# Side-chain substitutions in a minibinder against a Nocardia protein

The target is ABC-three component system middle component 2, from Nocardia.

Target sequence: MNPLNSAIETGVRVLMLLTAAFPERLDLNQLVLLDHGLLHSADLGGPPSLHPPIPIRASGLGVRREAIESGLDVLIRADLACAGLSADGIRYWAGERADGFIGLLDSAYAASLHERALWVIDRYEGLDDAALRREFNTAVSHWTEEFHYPAVSTDGMG

Starting binder sequence: SIEEKLKKILKESKDSDEFVEKVIKLLKKSKSEKDKKAAYAVMKENFPDKPGYFEIVFKFVEFMDN

Folding the sequences together gives this model.
Amino acid sequence: MNPLNSAIETGVRVLMLLTAAFPERLDLNQLVLLDHGLLHSADLGGPPSLHPPIPIRASGLGVRREAIESGLDVLIRADLACAGLSADGIRYWAGERADGFIGLLDSAYAASLHERALWVIDRYEGLDDAALRREFNTAVSHWTEEFHYPAVSTDGMG
Amino acid sequence: SIEEKLKKILKESKDSDEFVEKVIKLLKKSKSEKDKKAAYAVMKENFPDKPGYFEIVFKFVEFMDN
């Protein structure tokens, strides 16, 4: 598994989320959750999932966050996404070249990723990270232990 | 010659990720449309469930270079 290729693939999914949400600016925590919803839409009552179920322990919150950060870094270096400070911290948005790049992708897989990005953004438009967490927990309560922050699954144990 | 290079890369690669990485390095030097088509064909034939992955990574790297 090549770290650069993984960061590029993750970055392209993030770019699709950012373009779907534009002009809204998203923070890292929102992107982590929305990317999960993009890939595992069936868990949220949406269309069929694009990725097979992955055990949460193999991709815990910290690892997932790092993957999104690496994707954002690649996007920003490619001048496809922008970052800036807001009252609530760092926010990200699609750059001017984002639509042009997405338009170069011709595969059915890329089209499916894009459609899932549009779906998840439309469903959860306007929610901050706390509200988004509540919606995810409500929609998928029985699997929240598999998609969880370690503190939730280890409550009372430290 | 491109076919020979692609066959060598395929033999040396343990998986599709390694194949894509090496092919991208090869194509950065060539930039030939014929060579790109040959690479897509090899990817489809040997990793039929990954052509979308190759497209995403390759077109991203190509975009960064331009």

Every structure here is a computer model of target and binder together, and every binding outcome is a prediction drawn from such models rather than a measurement.

## The binder's fourth helix and an outlying loop

The first variant carries I56K, and its predicted binding is greatly diminished relative to the starting design, which serves as the parent. In the parent, I56 lies on the binder's fourth helix and rests against the target's V12 and Y109. With lysine there, the model finds no reliable way to place the binder. A likely reason is that a charged group pays heavily for leaving water to sit against a nonpolar surface.

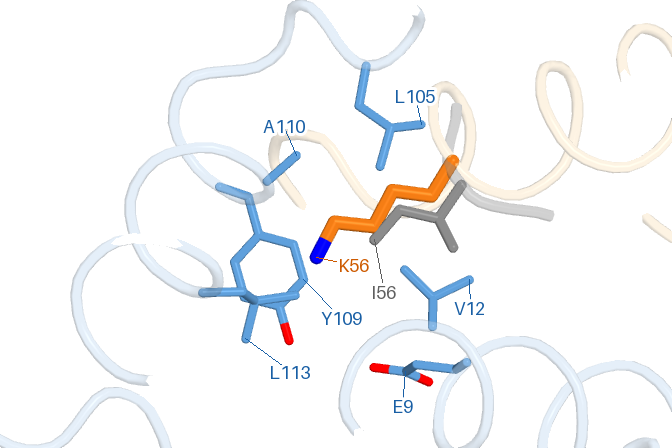
I56K overlaid on the parent's pose near the target's V12, L105 and Y109, with the old side chain in gray, the new one in orange and target residues in blue. The close-ups each come from a single predicted structure, whose polar contacts are dashed; only those that persist from model to model count as bonds in the text.

For M64F, the computed result is much weaker binding. The binder's M64, near the end of the same helix, leans on the target's A78, whereas the phenylalanine variant has no dependable bound arrangement. Both side chains are hydrophobic, so shape may be the issue: methionine can bend to follow a surface, while a rigid ring needs room.

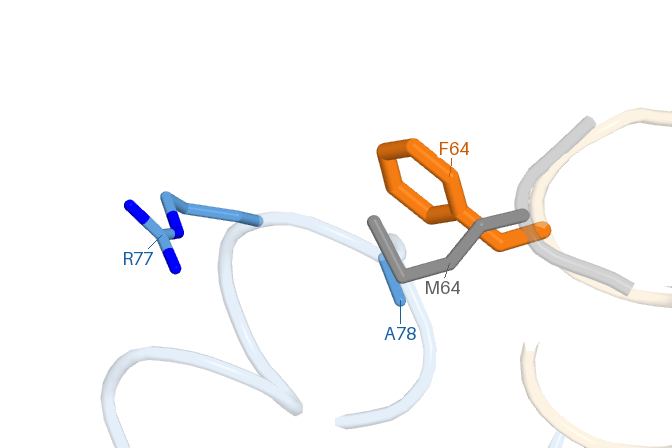
M64F beside the target's R77 and A78.

Compared with the parent, D15L is predicted to reduce affinity. D15 sits in a binder loop and has no lasting contact with the target, yet the leucine variant cannot be positioned with confidence. The contacts do not explain this. One possibility is that the loop prefers a small polar residue for its own structure.

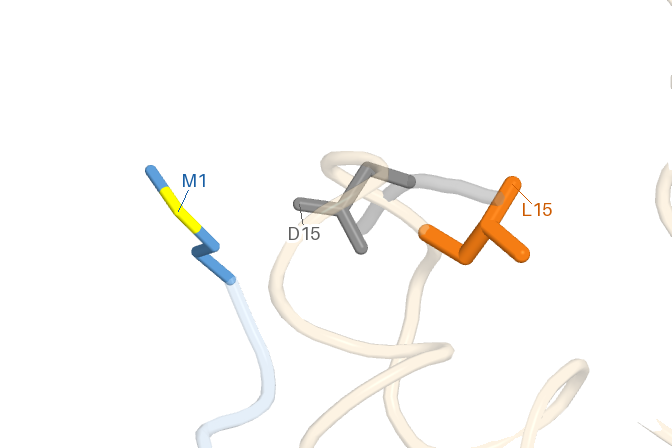
D15L overlaid on the parent's pose, with the target's M1.

## The target's L104 to D106 stretch

With K59Y, predicted binding moves sharply downward. The binder's K59, on the fourth helix, hydrogen-bonds to the backbone of the target's L104, lies along L105 and forms a salt bridge with D106. The variant yields no trustworthy complex. Tyrosine has neither the charge nor the slender, flexible chain that probably lets lysine serve these neighbors together.

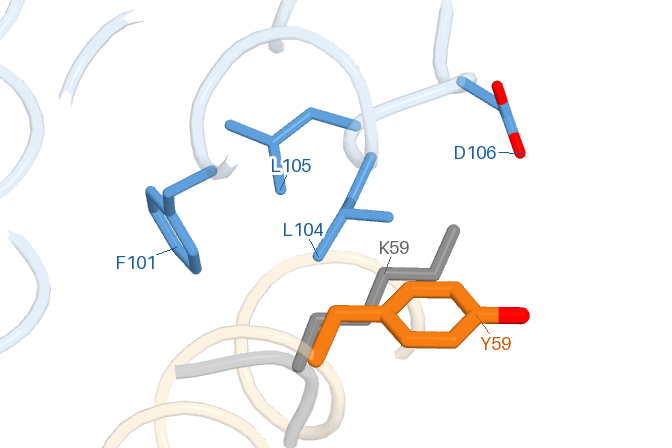
K59Y overlaid on the parent's pose, with the target's F101, L104, L105 and D106.

The K59R variant shows diminished binding in the prediction, though the loss is smaller than with tyrosine. Arginine keeps the positive charge that pairs with the target's D106, but the placement of the binder is again uncertain. Charge alone therefore seems insufficient. Lysine's compact amino group may fit between the target's L104 backbone and D106 better than a broad, flat guanidinium group.

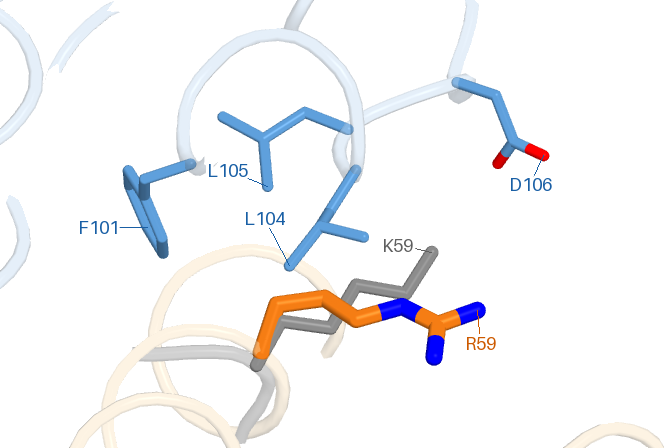
K59R with the target's F101, L104, L105 and D106.

## The start of the binder's fourth helix

Tighter binding is computed for Y53K. The binder's Y53 hydrogen-bonds to the target's N5 and rests on N5 and E9. Lysine gives up N5, stays against E9 and forms a salt bridge with it. Pairing with this acidic residue appears to be worth more than the tyrosine's contacts, even though the binder's D17 now lies close to the like charge of E9. This variant becomes the parent.

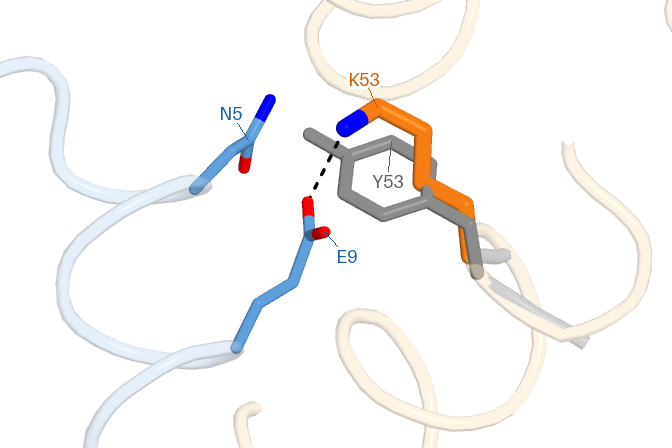
Y53K with the target's N5 and E9.

P51L, set against this new parent, is predicted to enhance affinity. Neither proline nor leucine at this position on the binder's fourth helix touches the target consistently, so direct contact does not account for the gain. The binder's D17 is no longer close to the target's E9, which may ease repulsion, and replacing proline could also alter how the helix begins. The parent now carries both Y53K and P51L.

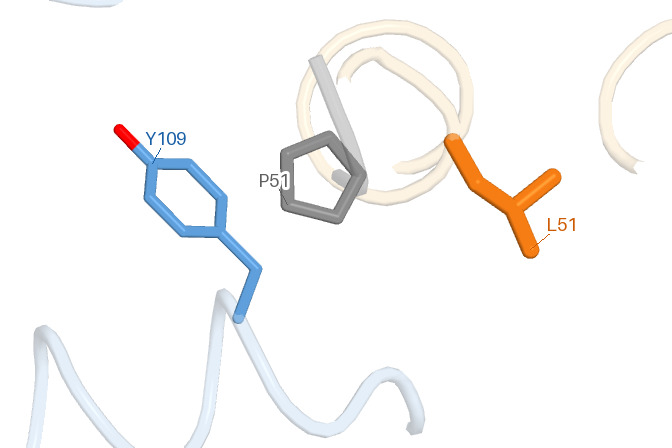
P51L with the target's Y109.

For I56L, the predicted direction of binding is downward. In the current parent, the binder's I56 touches the target's V12, L105 and Y109, and leucine touches the same residues. The identity of the partners thus offers no explanation. Isoleucine branches closer to the backbone than leucine does and may fill this space more snugly. Together with I56K, the result suggests that the site selects for shape as well as nonpolar character.

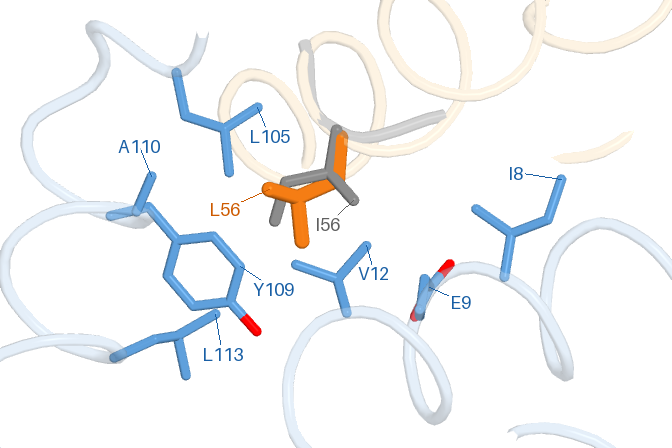
I56L among the target's V12, L105, Y109 and nearby residues.

## The outlying loop and the target's L105 to S107 stretch

In the D15N variant, modeled binding is essentially preserved, and the parent stays as it is. Like aspartate, asparagine in this binder loop makes no sustained contact with the target. The negative charge seems dispensable here. Since leucine was less well tolerated, a small polar side chain may be what the loop needs.

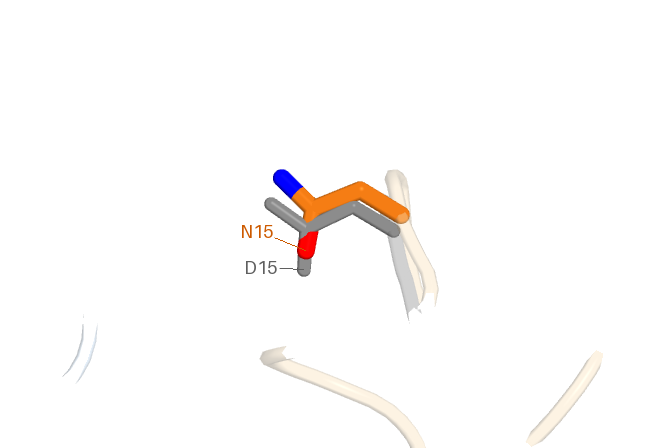
D15N, with no target residue near enough to be drawn.

The calculation for E55R gives far weaker binding. The binder's E55, on the fourth helix, nestles against the target's L105, D106 and S107, hydrogen-bonding to the backbone of D106 and S107 and to the S107 side chain. It also sits near the negative charge of D106, which might seem to invite a positive residue. Yet the arginine variant has no convincing docked position. The site probably needs a hydrogen-bond acceptor for its backbone NH groups, and arginine's side chain is a donor.

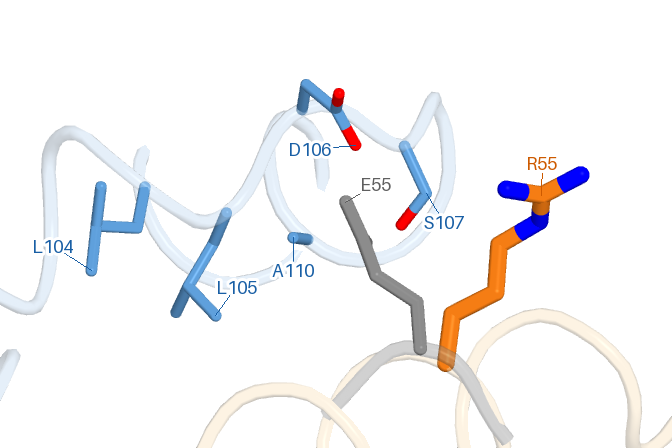
E55R with the target's L105, D106 and S107.

Relative to the parent, E55A is expected to reduce affinity greatly. Alanine makes none of glutamate's steady contacts with the target. Elsewhere, the binder's K59 loses its salt bridge to the target's D106, and the binder's E21 loses its hydrogen bond to the target's N2. A new contact between the binder's I56 and the target's A110 does not compensate. The glutamate's hydrogen bonds evidently outweigh any repulsion from D106, and they may help hold other contacts in register.

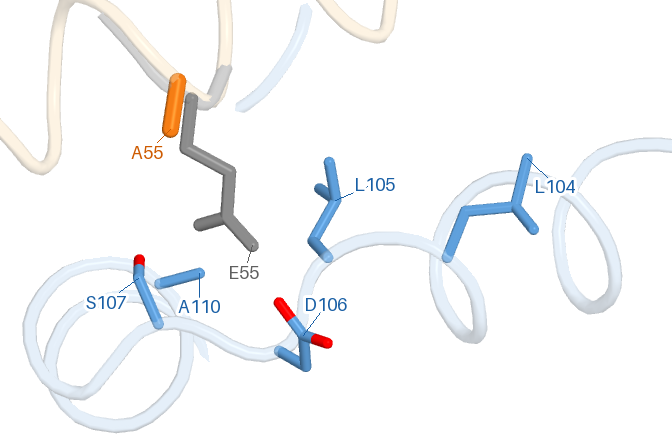
E55A with the target's L105, D106, S107 and A110.

## The hydrophobic patch and its polar borders

F60W sends predicted binding steeply downward. The binder's F60, on the fourth helix, sits in a nonpolar patch formed by the target's I8, V74, A78, L80 and F101. Tryptophan keeps these partners and also reaches L75, so no lost contact explains the drop. The larger ring may crowd the patch or bring its polar NH into an unsuitable setting. Touching more of the target need not mean fitting it better.

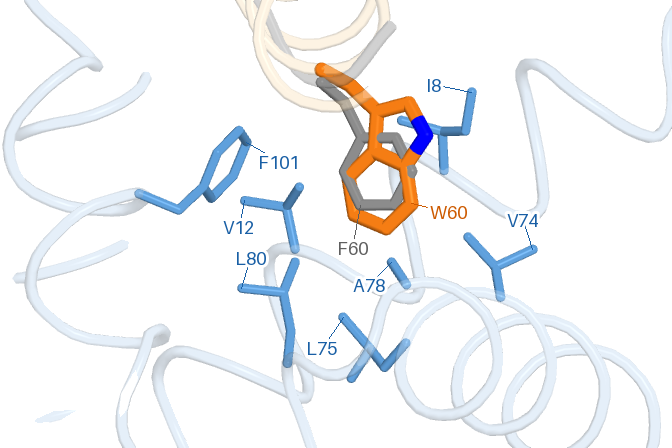
F60W among the target's I8, V74, L75, A78, L80 and F101.

The D17S variant leaves predicted binding about where it was and is not carried forward. In the parent, D17 on the binder's second helix only grazes the target's M1 and N5, and serine grazes just M1. Such peripheral contacts probably contribute little, which would explain why removing the charge has no clear effect.

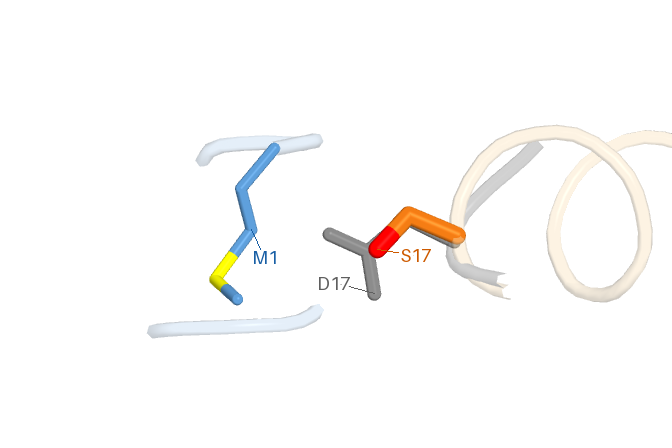
D17S near the target's M1.

Much weaker binding is computed for E55S. Where the binder's glutamate hydrogen-bonds to the target's D106 and S107, serine merely brushes them. The binder's E21 and K59 also lose their hydrogen bonds to the target's N2 and L104 backbone, respectively.

Other contacts shift as well: the binder's I56 reaches the target's A110, and the binder's D17 gains a backbone hydrogen bond to the target's N5 while approaching the like charge of E9. Serine is polar but presumably too short for this site. The arginine, alanine and serine results all point to a need for an acceptor with glutamate's reach.

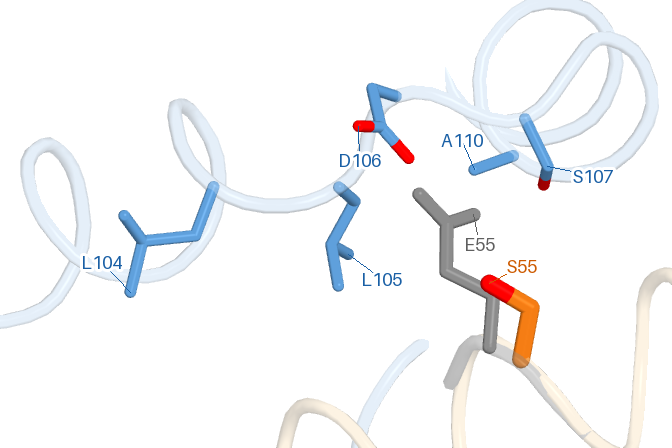
E55S with the target's L105, D106, S107 and A110.

Compared with the parent, F60Y is predicted to lower affinity, although less severely than F60W. Tyrosine retains phenylalanine's contacts with the target's I8, V74, A78, L80 and F101, and adds a hydrogen bond to the V74 backbone. That bond may not repay the cost of stripping water from the hydroxyl and squeezing it into a nonpolar site.

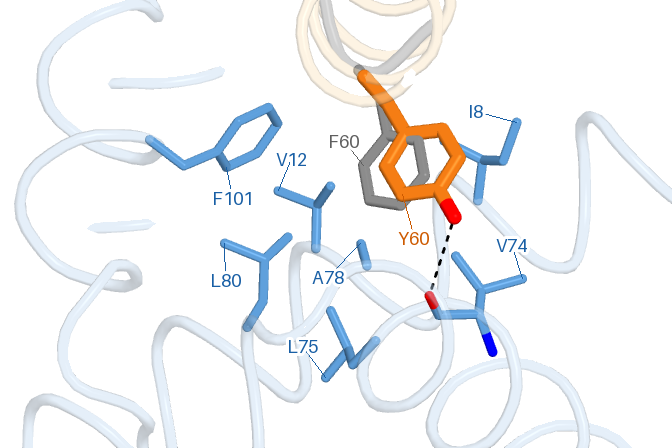
F60Y among the target's I8, V74, A78, L80 and F101.

For F60K, the forecast is a large fall in binding. The ring that lay against the target's hydrophobic patch is gone, and no credible bound arrangement emerges. Lysine would probably cover the patch poorly and bring a charge into nonpolar surroundings. All the substitutions at binder position 60 fit a preference for a wholly nonpolar ring of phenylalanine's size.

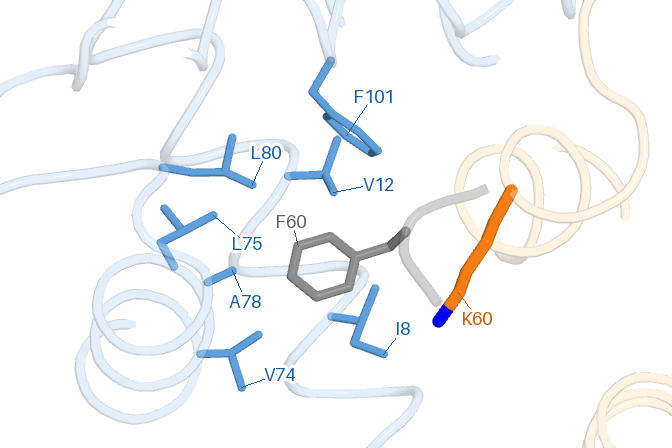
F60K overlaid on the parent's pose, with the target's I8, V74, A78, L80 and F101.

## The target's N-terminal segment

The V61R variant shows enhanced binding in the model. V61, on the binder's fourth helix, makes only glancing contact with the target's I8. Arginine lies against I8 and hydrogen-bonds to the target's N5. Alongside this, the binder's F60 extends its packing to the target's V12 and L75, while the binder's V57 comes off I8.

Arginine plausibly suits this border because its hydrocarbon stem can cover a nonpolar residue while its tip reaches a polar one. V61R joins Y53K and P51L in the parent.

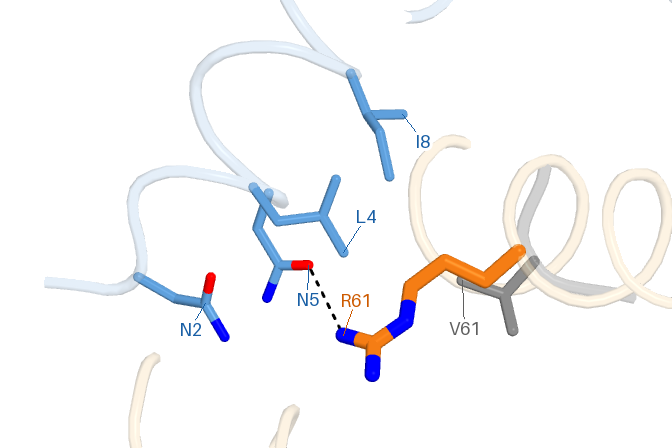
V61R with the target's N2, L4, N5 and I8.

The computed binding of D17E is practically unaltered, so the parent is kept. The binder's D17 scarcely reaches the target's M1, whereas the longer glutamate rests on M1 and hydrogen-bonds to its backbone. A chain end is often mobile and well hydrated, so these contacts may be worth little. As with D17S, the position appears tolerant.

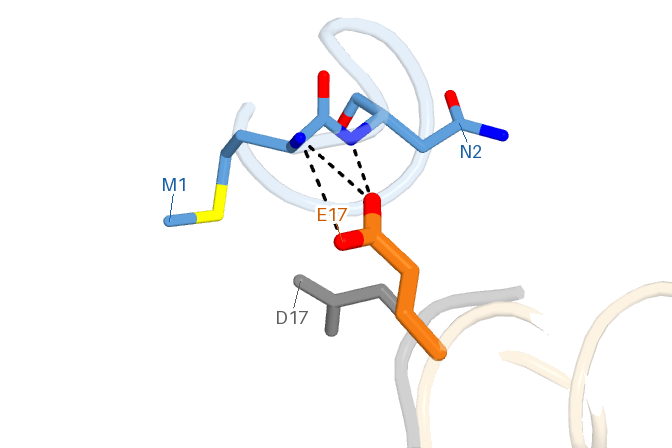
D17E near the target's M1 and N2.

Against the parent, E21D is predicted to reduce affinity. E21, on the binder's second helix, hydrogen-bonds to the target's N2. Aspartate keeps that bond and also packs against N2, so the contacts give no obvious cause. The shorter side chain may make the bond with poorer geometry, and aspartate is generally less favorable than glutamate within a helix.

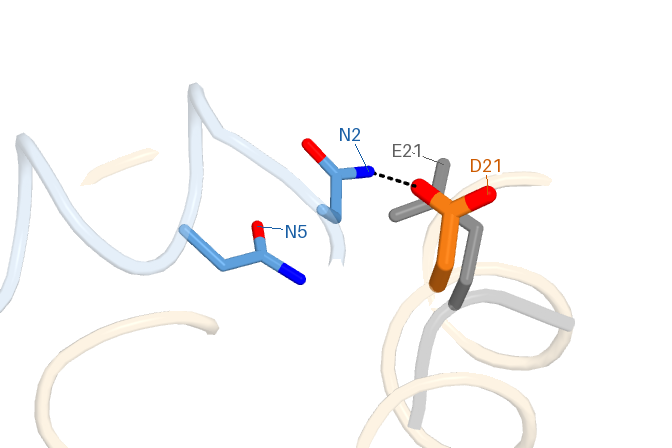
E21D with the target's N2 and N5.

## The whole interface

The best design overall carries P51L, Y53K and V61R. Its predicted binding is far stronger than that of the starting design, and its interface is modeled with confidence.

Final binder sequence: SIEEKLKKILKESKDSDEFVEKVIKLLKKSKSEKDKKAAYAVMKENFPDKLGKFEIVFKFREFMDN

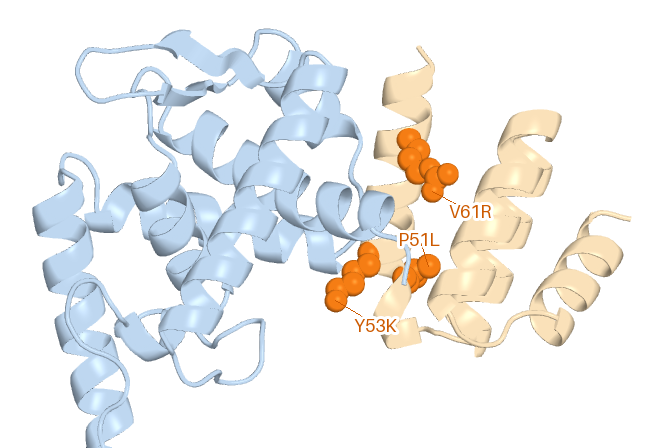
The final complex, with the target in pale blue, the binder in pale orange and the side chains of P51L, Y53K and V61R as orange spheres.

The predictions favor an interface carried mainly by the binder's fourth helix, with a closely fitted nonpolar center. Binder position 60 calls for phenylalanine against the target's I8, V12, V74, L75, A78, L80 and F101, and position 56 for isoleucine against the target's V12, L105 and Y109. The binder's V57 rests on the target's N5, and its F63 on the target's L80, R97 and F101, though neither position was varied. Methionine is preferred to phenylalanine at binder position 64.

Around that center, the models favor polar side chains with the right reach. The binder's E55 hydrogen-bonds to the target's D106 and S107, while its K59 engages the target's L104 backbone and D106. The binder's K53 pairs with the target's E9, its R61 spans the target's N5 and I8, and its E21 reaches the target's N2. Leucine is favored over proline at binder position 51, apparently for indirect reasons. Binder positions 15 and 17 accept the polar replacements tried, without clear gain.

The predictions argue against charge at binder positions 56 and 60, a larger or more polar ring at 60, shortening or reversing the charge of E55, and leucine at 15. Even I56L, K59R and E21D are disfavored, which suggests that this target needs the right side-chain shape as well as the right chemistry.